# A nanobody against an archaeal lipoyl-binding domain

The binder covers a surface of strands and loops on an archaeal lipoyl-binding domain-containing protein. Valine, isoleucine and glycine form a nonpolar patch there, bordered by acidic residues and a lysine.

Target sequence: MQIEEFEFPEDRYYLKNHAWLKQSNDSIQVGITSLGESLSKGIVHIDLPDPGDVIEAGDILIAYETIKAVSQITLPFNSIVAEVNEILWETPNKINENSYETWIVSVKGEPSHYMKVDEACTYYKELIKKERNRYTQ

Starting nanobody: QVQLQESGGGLVQAGGSLRLSCAASGSISIFNVMGWYRQAPGKQRELVAVINKKRIVYADSVKGRFTISRDNAKNTVYLQMDSLRPEDTAVYYCNALRFEYGLQEYWGQGTQVTVSS

In silico complex, binder last:
Amino acid sequence: MQIEEFEFPEDRYYLKNHAWLKQSNDSIQVGITSLGESLSKGIVHIDLPDPGDVIEAGDILIAYETIKAVSQITLPFNSIVAEVNEILWETPNKINENSYETWIVSVKGEPSHYMKVDEACTYYKELIKKERNRYTQ
Amino acid sequence: QVQLQESGGGLVQAGGSLRLSCAASGSISIFNVMGWYRQAPGKQRELVAVINKKRIVYADSVKGRFTISRDNAKNTVYLQMDSLRPEDTAVYYCNALRFEYGLQEYWGQGTQVTVSS
């Protein structure tokens, strides 16, 4: 499904913080949407958790830096880090190159408070509209 | 061959207490993460409590009422459940994770907890 230049694949779920969640075997892969990475261009550093870390809902799962800002991803559910994408220690900009193919961490947990693609597209369509109205005022 | 066996479930009146135990058997190293999940009829399974070397995390619905603890020498995890409510009625599953040659996940068969009003 597509909103303007931003694609939202139908094979995964979405959070309101620009994260996507994709079920993969017995774990959940976490990444950043194409809209999210476009707002965070030029990722230069990423802080990854360790496998086996226990992450409370709302706590920082992923922190990343661009030249202009520090951003973070949190999950709205408790989780356990299963795997981290270690190539991102050296080449974090792969997120910018292909955000939907570049998962960042995978977690064990029972996901909740997520959006299916239709709800996600409605939410982000309004977010894009609000952003452009703010810019033109 | 690793097996997890829960015990301590049963029927209890609201406001009561139960203690669940989950013992691991087999020739194994210490698990990195152990925890408890529950599933009520018609609902999705939920994470109740999880413990590793650094941290304990609880579901919001059980904070202050449930306490997870662990005996590494016995490879056993416990769930002390106090101030039980009817909505705590579920099958409770023990879960363990080991990170040796990748992630290995183990589940118990579950134990029924029923809280009557």
């Amino acid at each position: 499904m597509q909103i303007e230049e931003f694609e939202f694949p139908e094979d995964r779920y979405y959070l309101k913080n620009h994260a996507w969640l994709k079920q993969s075997n017995d774990s959940i892969q976490v990444g950043i949407t194409s809209l999210g990475e476009s707002l965070s261009k030029g990722i230069v550093h990423i802080d990854l958790p360790d496998p086996g870390d226990v992450i409370e809902a709302g706590d920082i799962l992923i922190a990343y830096e661009t030249i202009k800002a520090v951003s973070q991803i949190t999950l709205p559910f408790n989780s356990i880090v299963a795997e981290v994408n270690e190539i991102l220690w050296e080449t974090p900009n792969k997120i910018n190159e292909n955000s939907y193919e570049t998962w960042i961490v995978s977690v064990k947990g029972e996901p909740s408070h997520y959006m299916k693609v239709d709800e996600a597209c409605t939410y982000y369509k309004e977010l894009i509209k609000k952003e452009r109205n703010r810019y033109t005022q | 061959q690793v097996q997890l066996q829960e015990s301590g479930g049963g029927l209890v009146q609201a406001g009561g207490s139960l203690r669940l135990s989950c013992a691991a058997s087999g020739s194994i190293s210490i698990f990195n993460v152990m925890g408890w999940y529950r599933q009520a009829p018609g609902k999705q399974r939920e994470l109740v409590a999880v413990i590793n070397k650094k941290r304990i995390v609880y579901a919001d619905s059980v904070k202050g009422r449930f306490t997870i603890s662990r005996d590494n020498a016995k490879n056993t995890v416990y769930l002390q459940m106090d101030s039980l409510r009817p909505e705590d009625t579920a099958v409770y599953y023990c879960n363990a994770l080991r990170f040796e040659y990748g992630l290995q996940e183990y589940w118990g068969q579950g134990t029924q907890v029923t809280v009557s009003s």

All structures and binding effects here are computed predictions, with no experiments behind them. Numbering is sequential along each chain and follows no antibody scheme. Each round alters the template, meaning the best design so far, and every substitution is in the binder.

## Round 1: Asn52Arg + Phe99Leu

Suppose someone swaps in Asn52Arg + Phe99Leu. Is that a predicted upgrade for binding?

Result: No, a large predicted downgrade. In the template, CDR2's Asn52 hydrogen-bonds to the target's Gly52 backbone and touches its Val54, while CDR3's Phe99 covers target Pro51, Gly52 and Ala82. The variant cannot be placed reliably. Arginine may be too long for that hydrogen bond, or leucine too small to replace the ring.

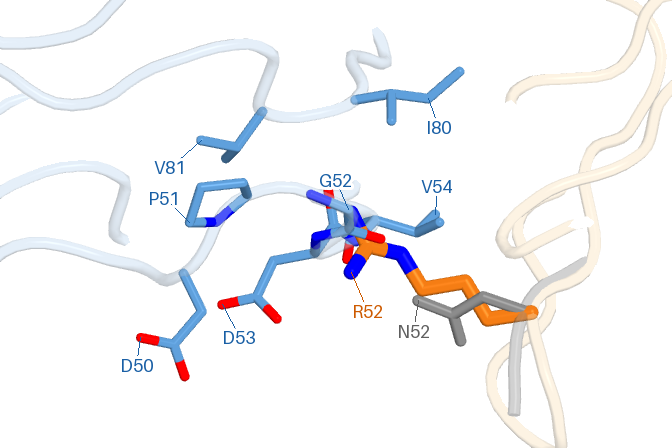
Asn52Arg, laid onto the template's pose near target Gly52, Asp53 and Val54, with the old side chain gray, the new one orange and target residues blue. The close-ups each come from a single predicted structure, whose polar contacts are dashed; the discussion ignores those that don't recur across predictions.

## Round 2: Asn52Ser + Leu97Phe

How is Asn52Ser + Leu97Phe predicted to fare against the template?

Result: It fares far worse, with no dependable binding arrangement. Serine may fall short of the target backbone that Asn52 reaches. Alternatively, phenylalanine may crowd target Ile80, against which CDR3's Leu97 rests.

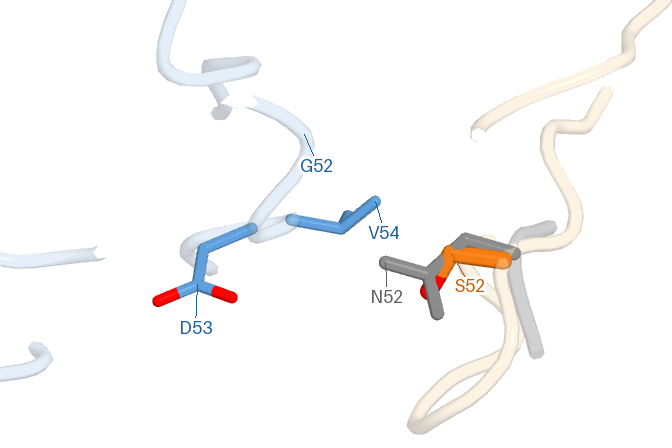
Asn52Ser beside target Gly52, Asp53 and Val54.

## Round 3: Phe99Tyr + Leu103Lys

Verdict on Phe99Tyr + Leu103Lys?

Result: Strongly detrimental to predicted binding, and the variant's position is uncertain. Tyrosine adds a hydroxyl to a ring with nonpolar neighbours. CDR3's Leu103 lies against target Lys108, so a lysine there may be repelled.

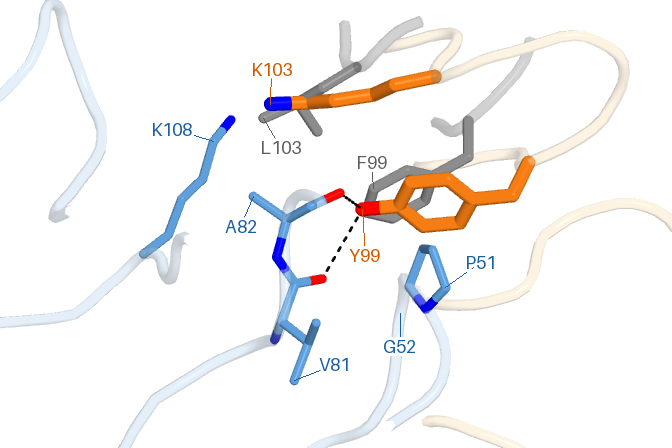
Phe99Tyr + Leu103Lys with target Pro51, Gly52, Ala82 and Lys108.

## Round 4: Arg55Tyr + Tyr58Thr

Does Arg55Tyr + Tyr58Thr tend to improve or spoil predicted binding?

Result: It tends to spoil it badly, and no trustworthy complex emerges. CDR2's Arg55 forms salt bridges with target Glu56 and Asp59 and hydrogen-bonds to the target's Val54 backbone. Neutral tyrosine cannot keep those bridges. The binder's Tyr58 bonds to target Asn78 through its backbone, so threonine's effect is harder to judge.

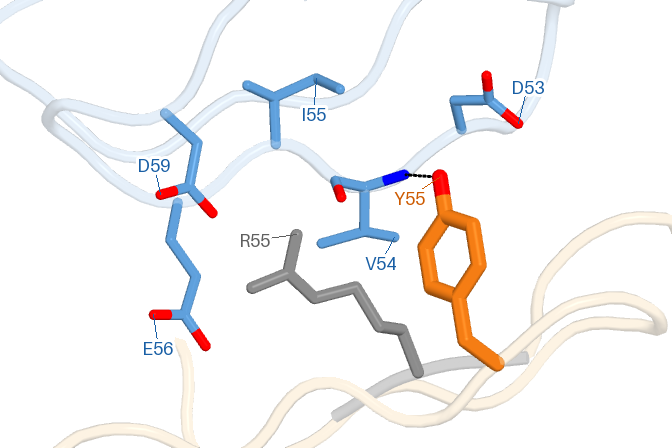
Arg55Tyr near target Val54, Glu56 and Asp59.

## Round 5: Val33Ser + Ala59Gly

What verdict would you give Val33Ser + Ala59Gly?

Result: Unfavourable; predicted binding drops steeply and the placement becomes unreliable. CDR1's Val33 sits against target Gly52 and Ile80, a nonpolar contact that small, polar serine probably cannot replace. CDR2's Ala59 only grazes target Asn78.

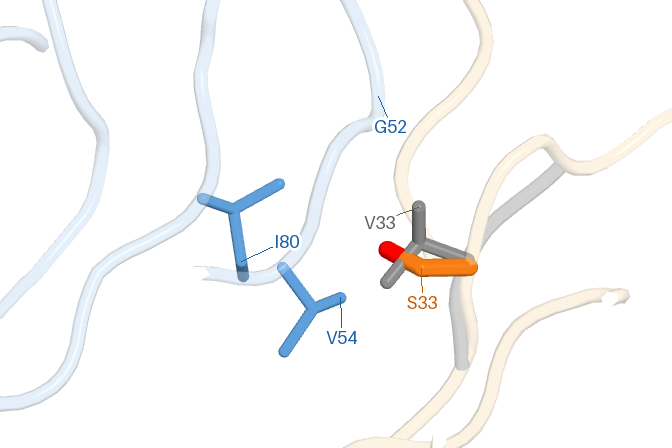
Val33Ser, laid onto the template's pose, with target Gly52, Val54 and Ile80.

## Round 6: Arg55Glu + Leu97Ile

What does Arg55Glu + Leu97Ile do to predicted affinity?

Result: Lowers it sharply, leaving no credible orientation. Glutamate brings negative charge toward target Glu56 and Asp59, plausibly turning attraction into repulsion. Isoleucine branches earlier than leucine and may also fit target Ile80 less well.

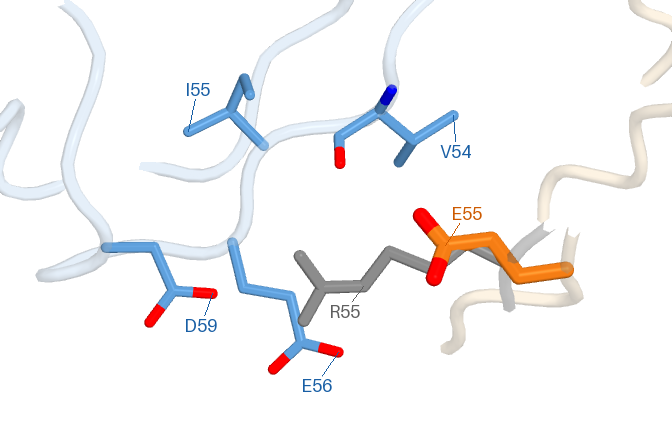
Arg55Glu near target Val54, Glu56 and Asp59.

## Round 7: Arg55Lys + Ala59Gly

Would swapping in Arg55Lys + Ala59Gly be a predicted upgrade?

Result: Yes, an upgrade, and this becomes the template. Lys55 keeps the salt bridge to target Asp59 and leans on target Val54, but gives up arginine's other bridge and hydrogen bond. Gly59 makes no steady contact.

Elsewhere, the binder's Leu47 gains a backbone hydrogen bond to target Glu110, its Arg45 loses a bridge to that residue, and its Leu97 reaches target Lys108. These trades do not clearly explain the gain. Since Ala59Gly is tolerated here, Val33Ser is the likelier cause of round 5's loss.

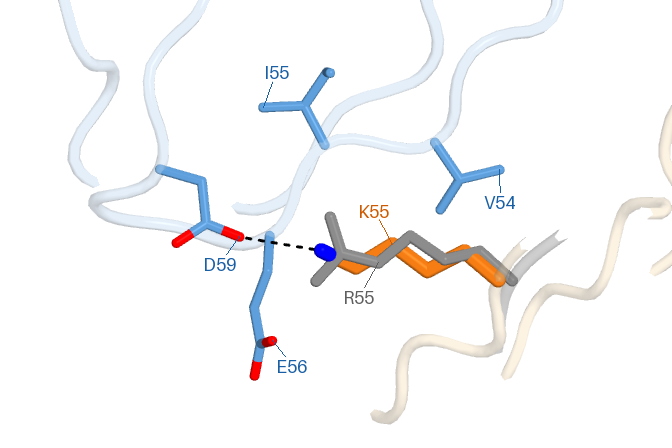
Arg55Lys near target Val54, Glu56 and Asp59.

## Round 8: Leu97Ala + Leu103Phe

How does Leu97Ala + Leu103Phe compare with the template?

Result: It is predicted to fare far worse and cannot be positioned with confidence. Alanine is probably too short to span target Ile80 and Lys108 as Leu97 does. Phenylalanine adds bulk beside the same lysine and may share the blame.

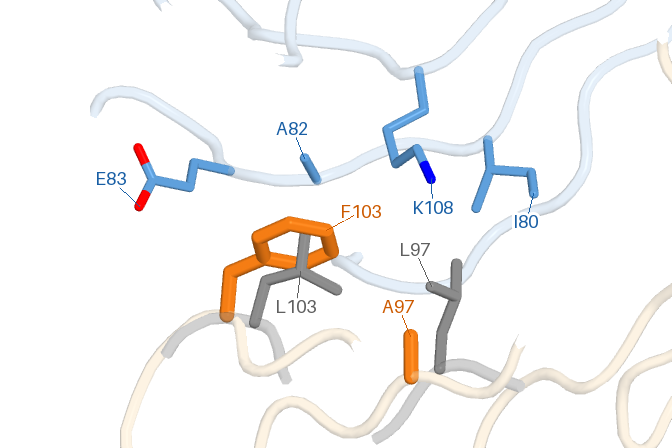
Leu97Ala + Leu103Phe with target Ile80, Ala82 and Lys108.

## Round 9: Gly59Ala + Glu105Asp

Verdict on Gly59Ala + Glu105Asp?

Result: Neutral for predicted binding, so the template stays. In CDR3, the shorter Asp105 keeps the salt bridge to target Lys108, with less side-chain contact, and remains near the like-charged target Asp26. Ala59 brushes target Asn78. At target Glu110, the binder's Arg45 bridge returns and its Tyr37 makes contact, replacing Leu47's hydrogen bond.

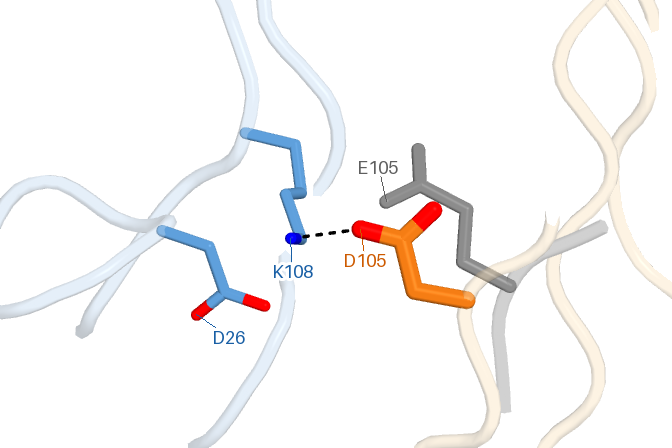
Glu105Asp with target Asp26 and Lys108.

## Round 10: Ile28Leu + Gly59Leu

Is Ile28Leu + Gly59Leu expected to improve or spoil binding?

Result: It is expected to improve it, and both substitutions carry forward. CDR1's position 28 has no steady target contact before or after, and Leu59 only skims target Asn78. The binder's Tyr37 and Arg45 engage target Glu110, while Leu47's bond to it and Leu97's contact with target Lys108 lapse. Round 9 shows a similar shift at Glu110 without benefit, so the contacts leave this gain unexplained.

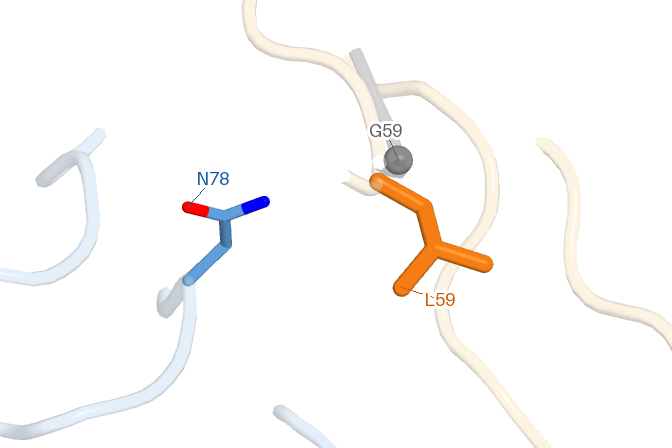
Gly59Leu beside target Asn78.

## Round 11: Lys55Trp + Tyr58Ser

What verdict would you give Lys55Trp + Tyr58Ser?

Result: Unfavourable; predicted binding falls a long way, with no convincing placement. Bulky, uncharged tryptophan cannot keep Lys55's bridge to target Asp59. Serine removes the ring at binder position 58, which may help support the backbone bond to target Asn78.

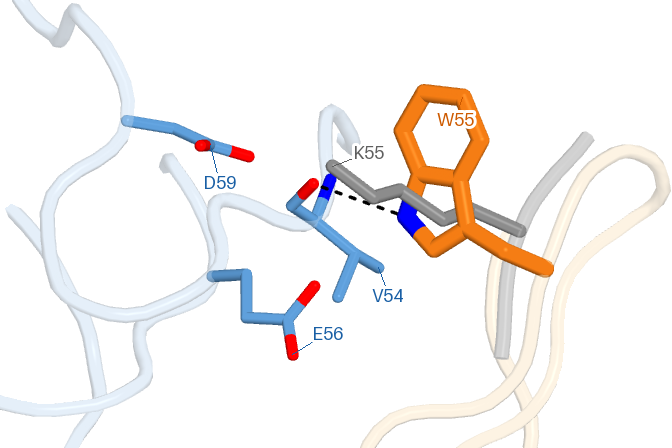
Lys55Trp near target Val54, Glu56 and Asp59.

## Round 12: Val50Leu + Leu103Tyr

What does Val50Leu + Leu103Tyr do to computed affinity?

Result: Lowers it greatly. CDR2's Leu50 keeps valine's contacts with target Val54 and Ile80, and Tyr103 presses on target Ala82 and Lys108, which leucine only brushes. The binder's Val33 also gains contact with target Val54. These contacts do not account for the drop, though the larger side chains may strain the fit.

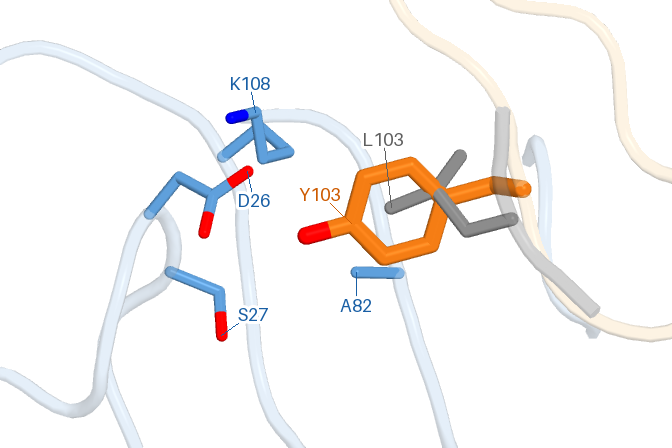
Leu103Tyr with target Asp26, Ser27, Ala82 and Lys108.

## Round 13: Tyr58Phe + Glu105Gln

Suppose Tyr58Phe + Glu105Gln goes in. Is that a predicted upgrade?

Result: No, a downgrade. Phe58 keeps the backbone bond to target Asn78, although the binder's Leu47 loses touch with that residue and its Leu103 settles against target Ala82. Gln105 replaces the like-charge encounter with target Asp26 by a hydrogen bond, but forfeits the salt bridge to target Lys108. That bridge may be worth more than the repulsion costs.

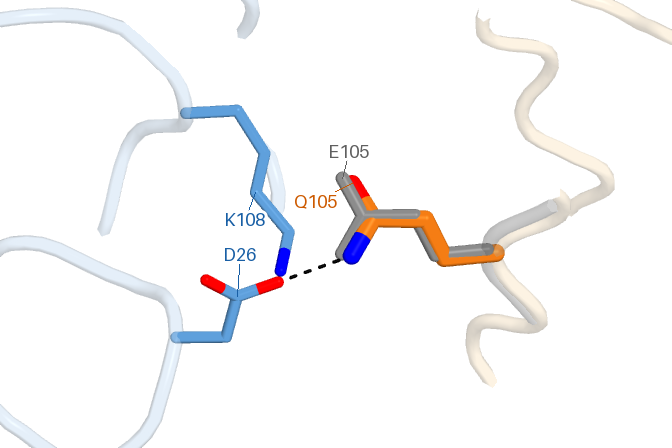
Glu105Gln with target Asp26 and Lys108.

## Round 14: Val33Ile + Val50Ile

How is Val33Ile + Val50Ile predicted to fare against the template?

Result: It fares far worse, and its position on the target is unresolved. Both valines touch target Ile80, with Val33 also meeting target Gly52 and Val50 meeting target Val54. An extra carbon on each may overfill a snug space.

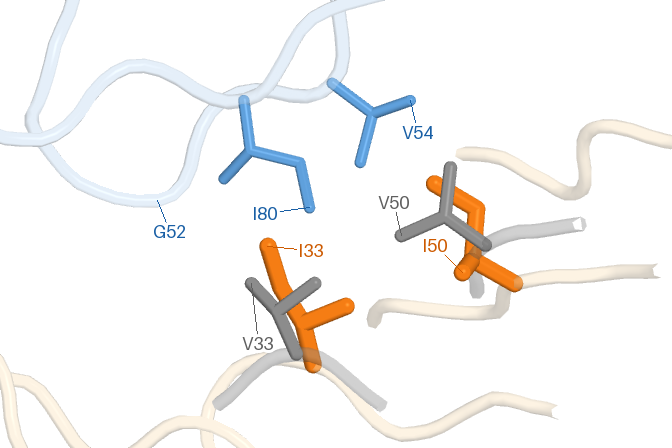
Val33Ile + Val50Ile with target Gly52, Val54 and Ile80.

## Round 15: Asn32Asp + Val57Ala

Verdict on Asn32Asp + Val57Ala?

Result: Beneficial for predicted binding, and both are kept. CDR1's position 32 makes no steady target contact in either form. In CDR2, Ala57 retains target Asn78 but lets go of target Val54 and Glu56. The binder's Lys55 now bridges to target Glu56 as well, and its Leu97 regains target Lys108. Alanine may make room for Lys55, though neither substitution is tested alone.

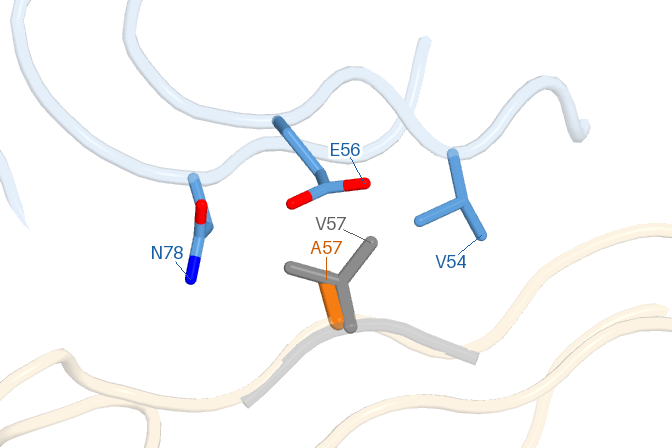
Val57Ala with target Val54, Glu56 and Asn78.

## The best design

Round 15 gives the overall best, carrying Ile28Leu + Asn32Asp + Arg55Lys + Val57Ala + Ala59Leu. It is predicted to bind far better than the start, through a confidently modelled interface.

Final sequence: QVQLQESGGGLVQAGGSLRLSCAASGSLSIFDVMGWYRQAPGKQRELVAVINKKKIAYLDSVKGRFTISRDNAKNTVYLQMDSLRPEDTAVYYCNALRFEYGLQEYWGQGTQVTVSS

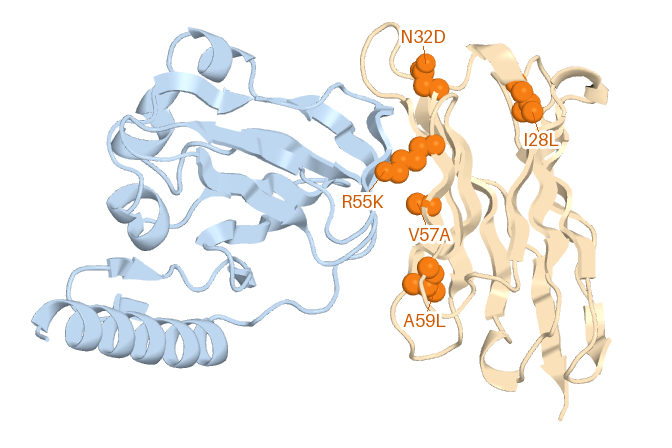
The final complex, with the target pale blue, the binder pale orange and side chains that differ from the start as orange spheres.

## What this target wants

Because the substitutions come in pairs, these preferences are inferences. The predictions favor closely fitting nonpolar side chains over the target's Pro51, Gly52, Val54, Ile80 and Ala82, supplied by the binder's Val33, Val50, Leu97 and Phe99. Every variant that alters one of these does far worse, even when the swap is conservative. The binder's Asn52 and Tyr58 provide hydrogen bonds to target Gly52 and Asn78.

Around that patch, the predictions favor complementary charges. The target's Glu56 and Asp59 suit a lysine at binder position 55, perhaps helped by a small residue at 57. The binder's framework adds Lys63 against target Glu56 and Arg45 against target Glu110. Target Lys108 suits an acid at binder position 105, either glutamate or aspartate.

The predictions argue against resizing the nonpolar core, replacing the binder's Asn52, removing the charge at its positions 55 or 105, or putting lysine or an aromatic ring at its position 103.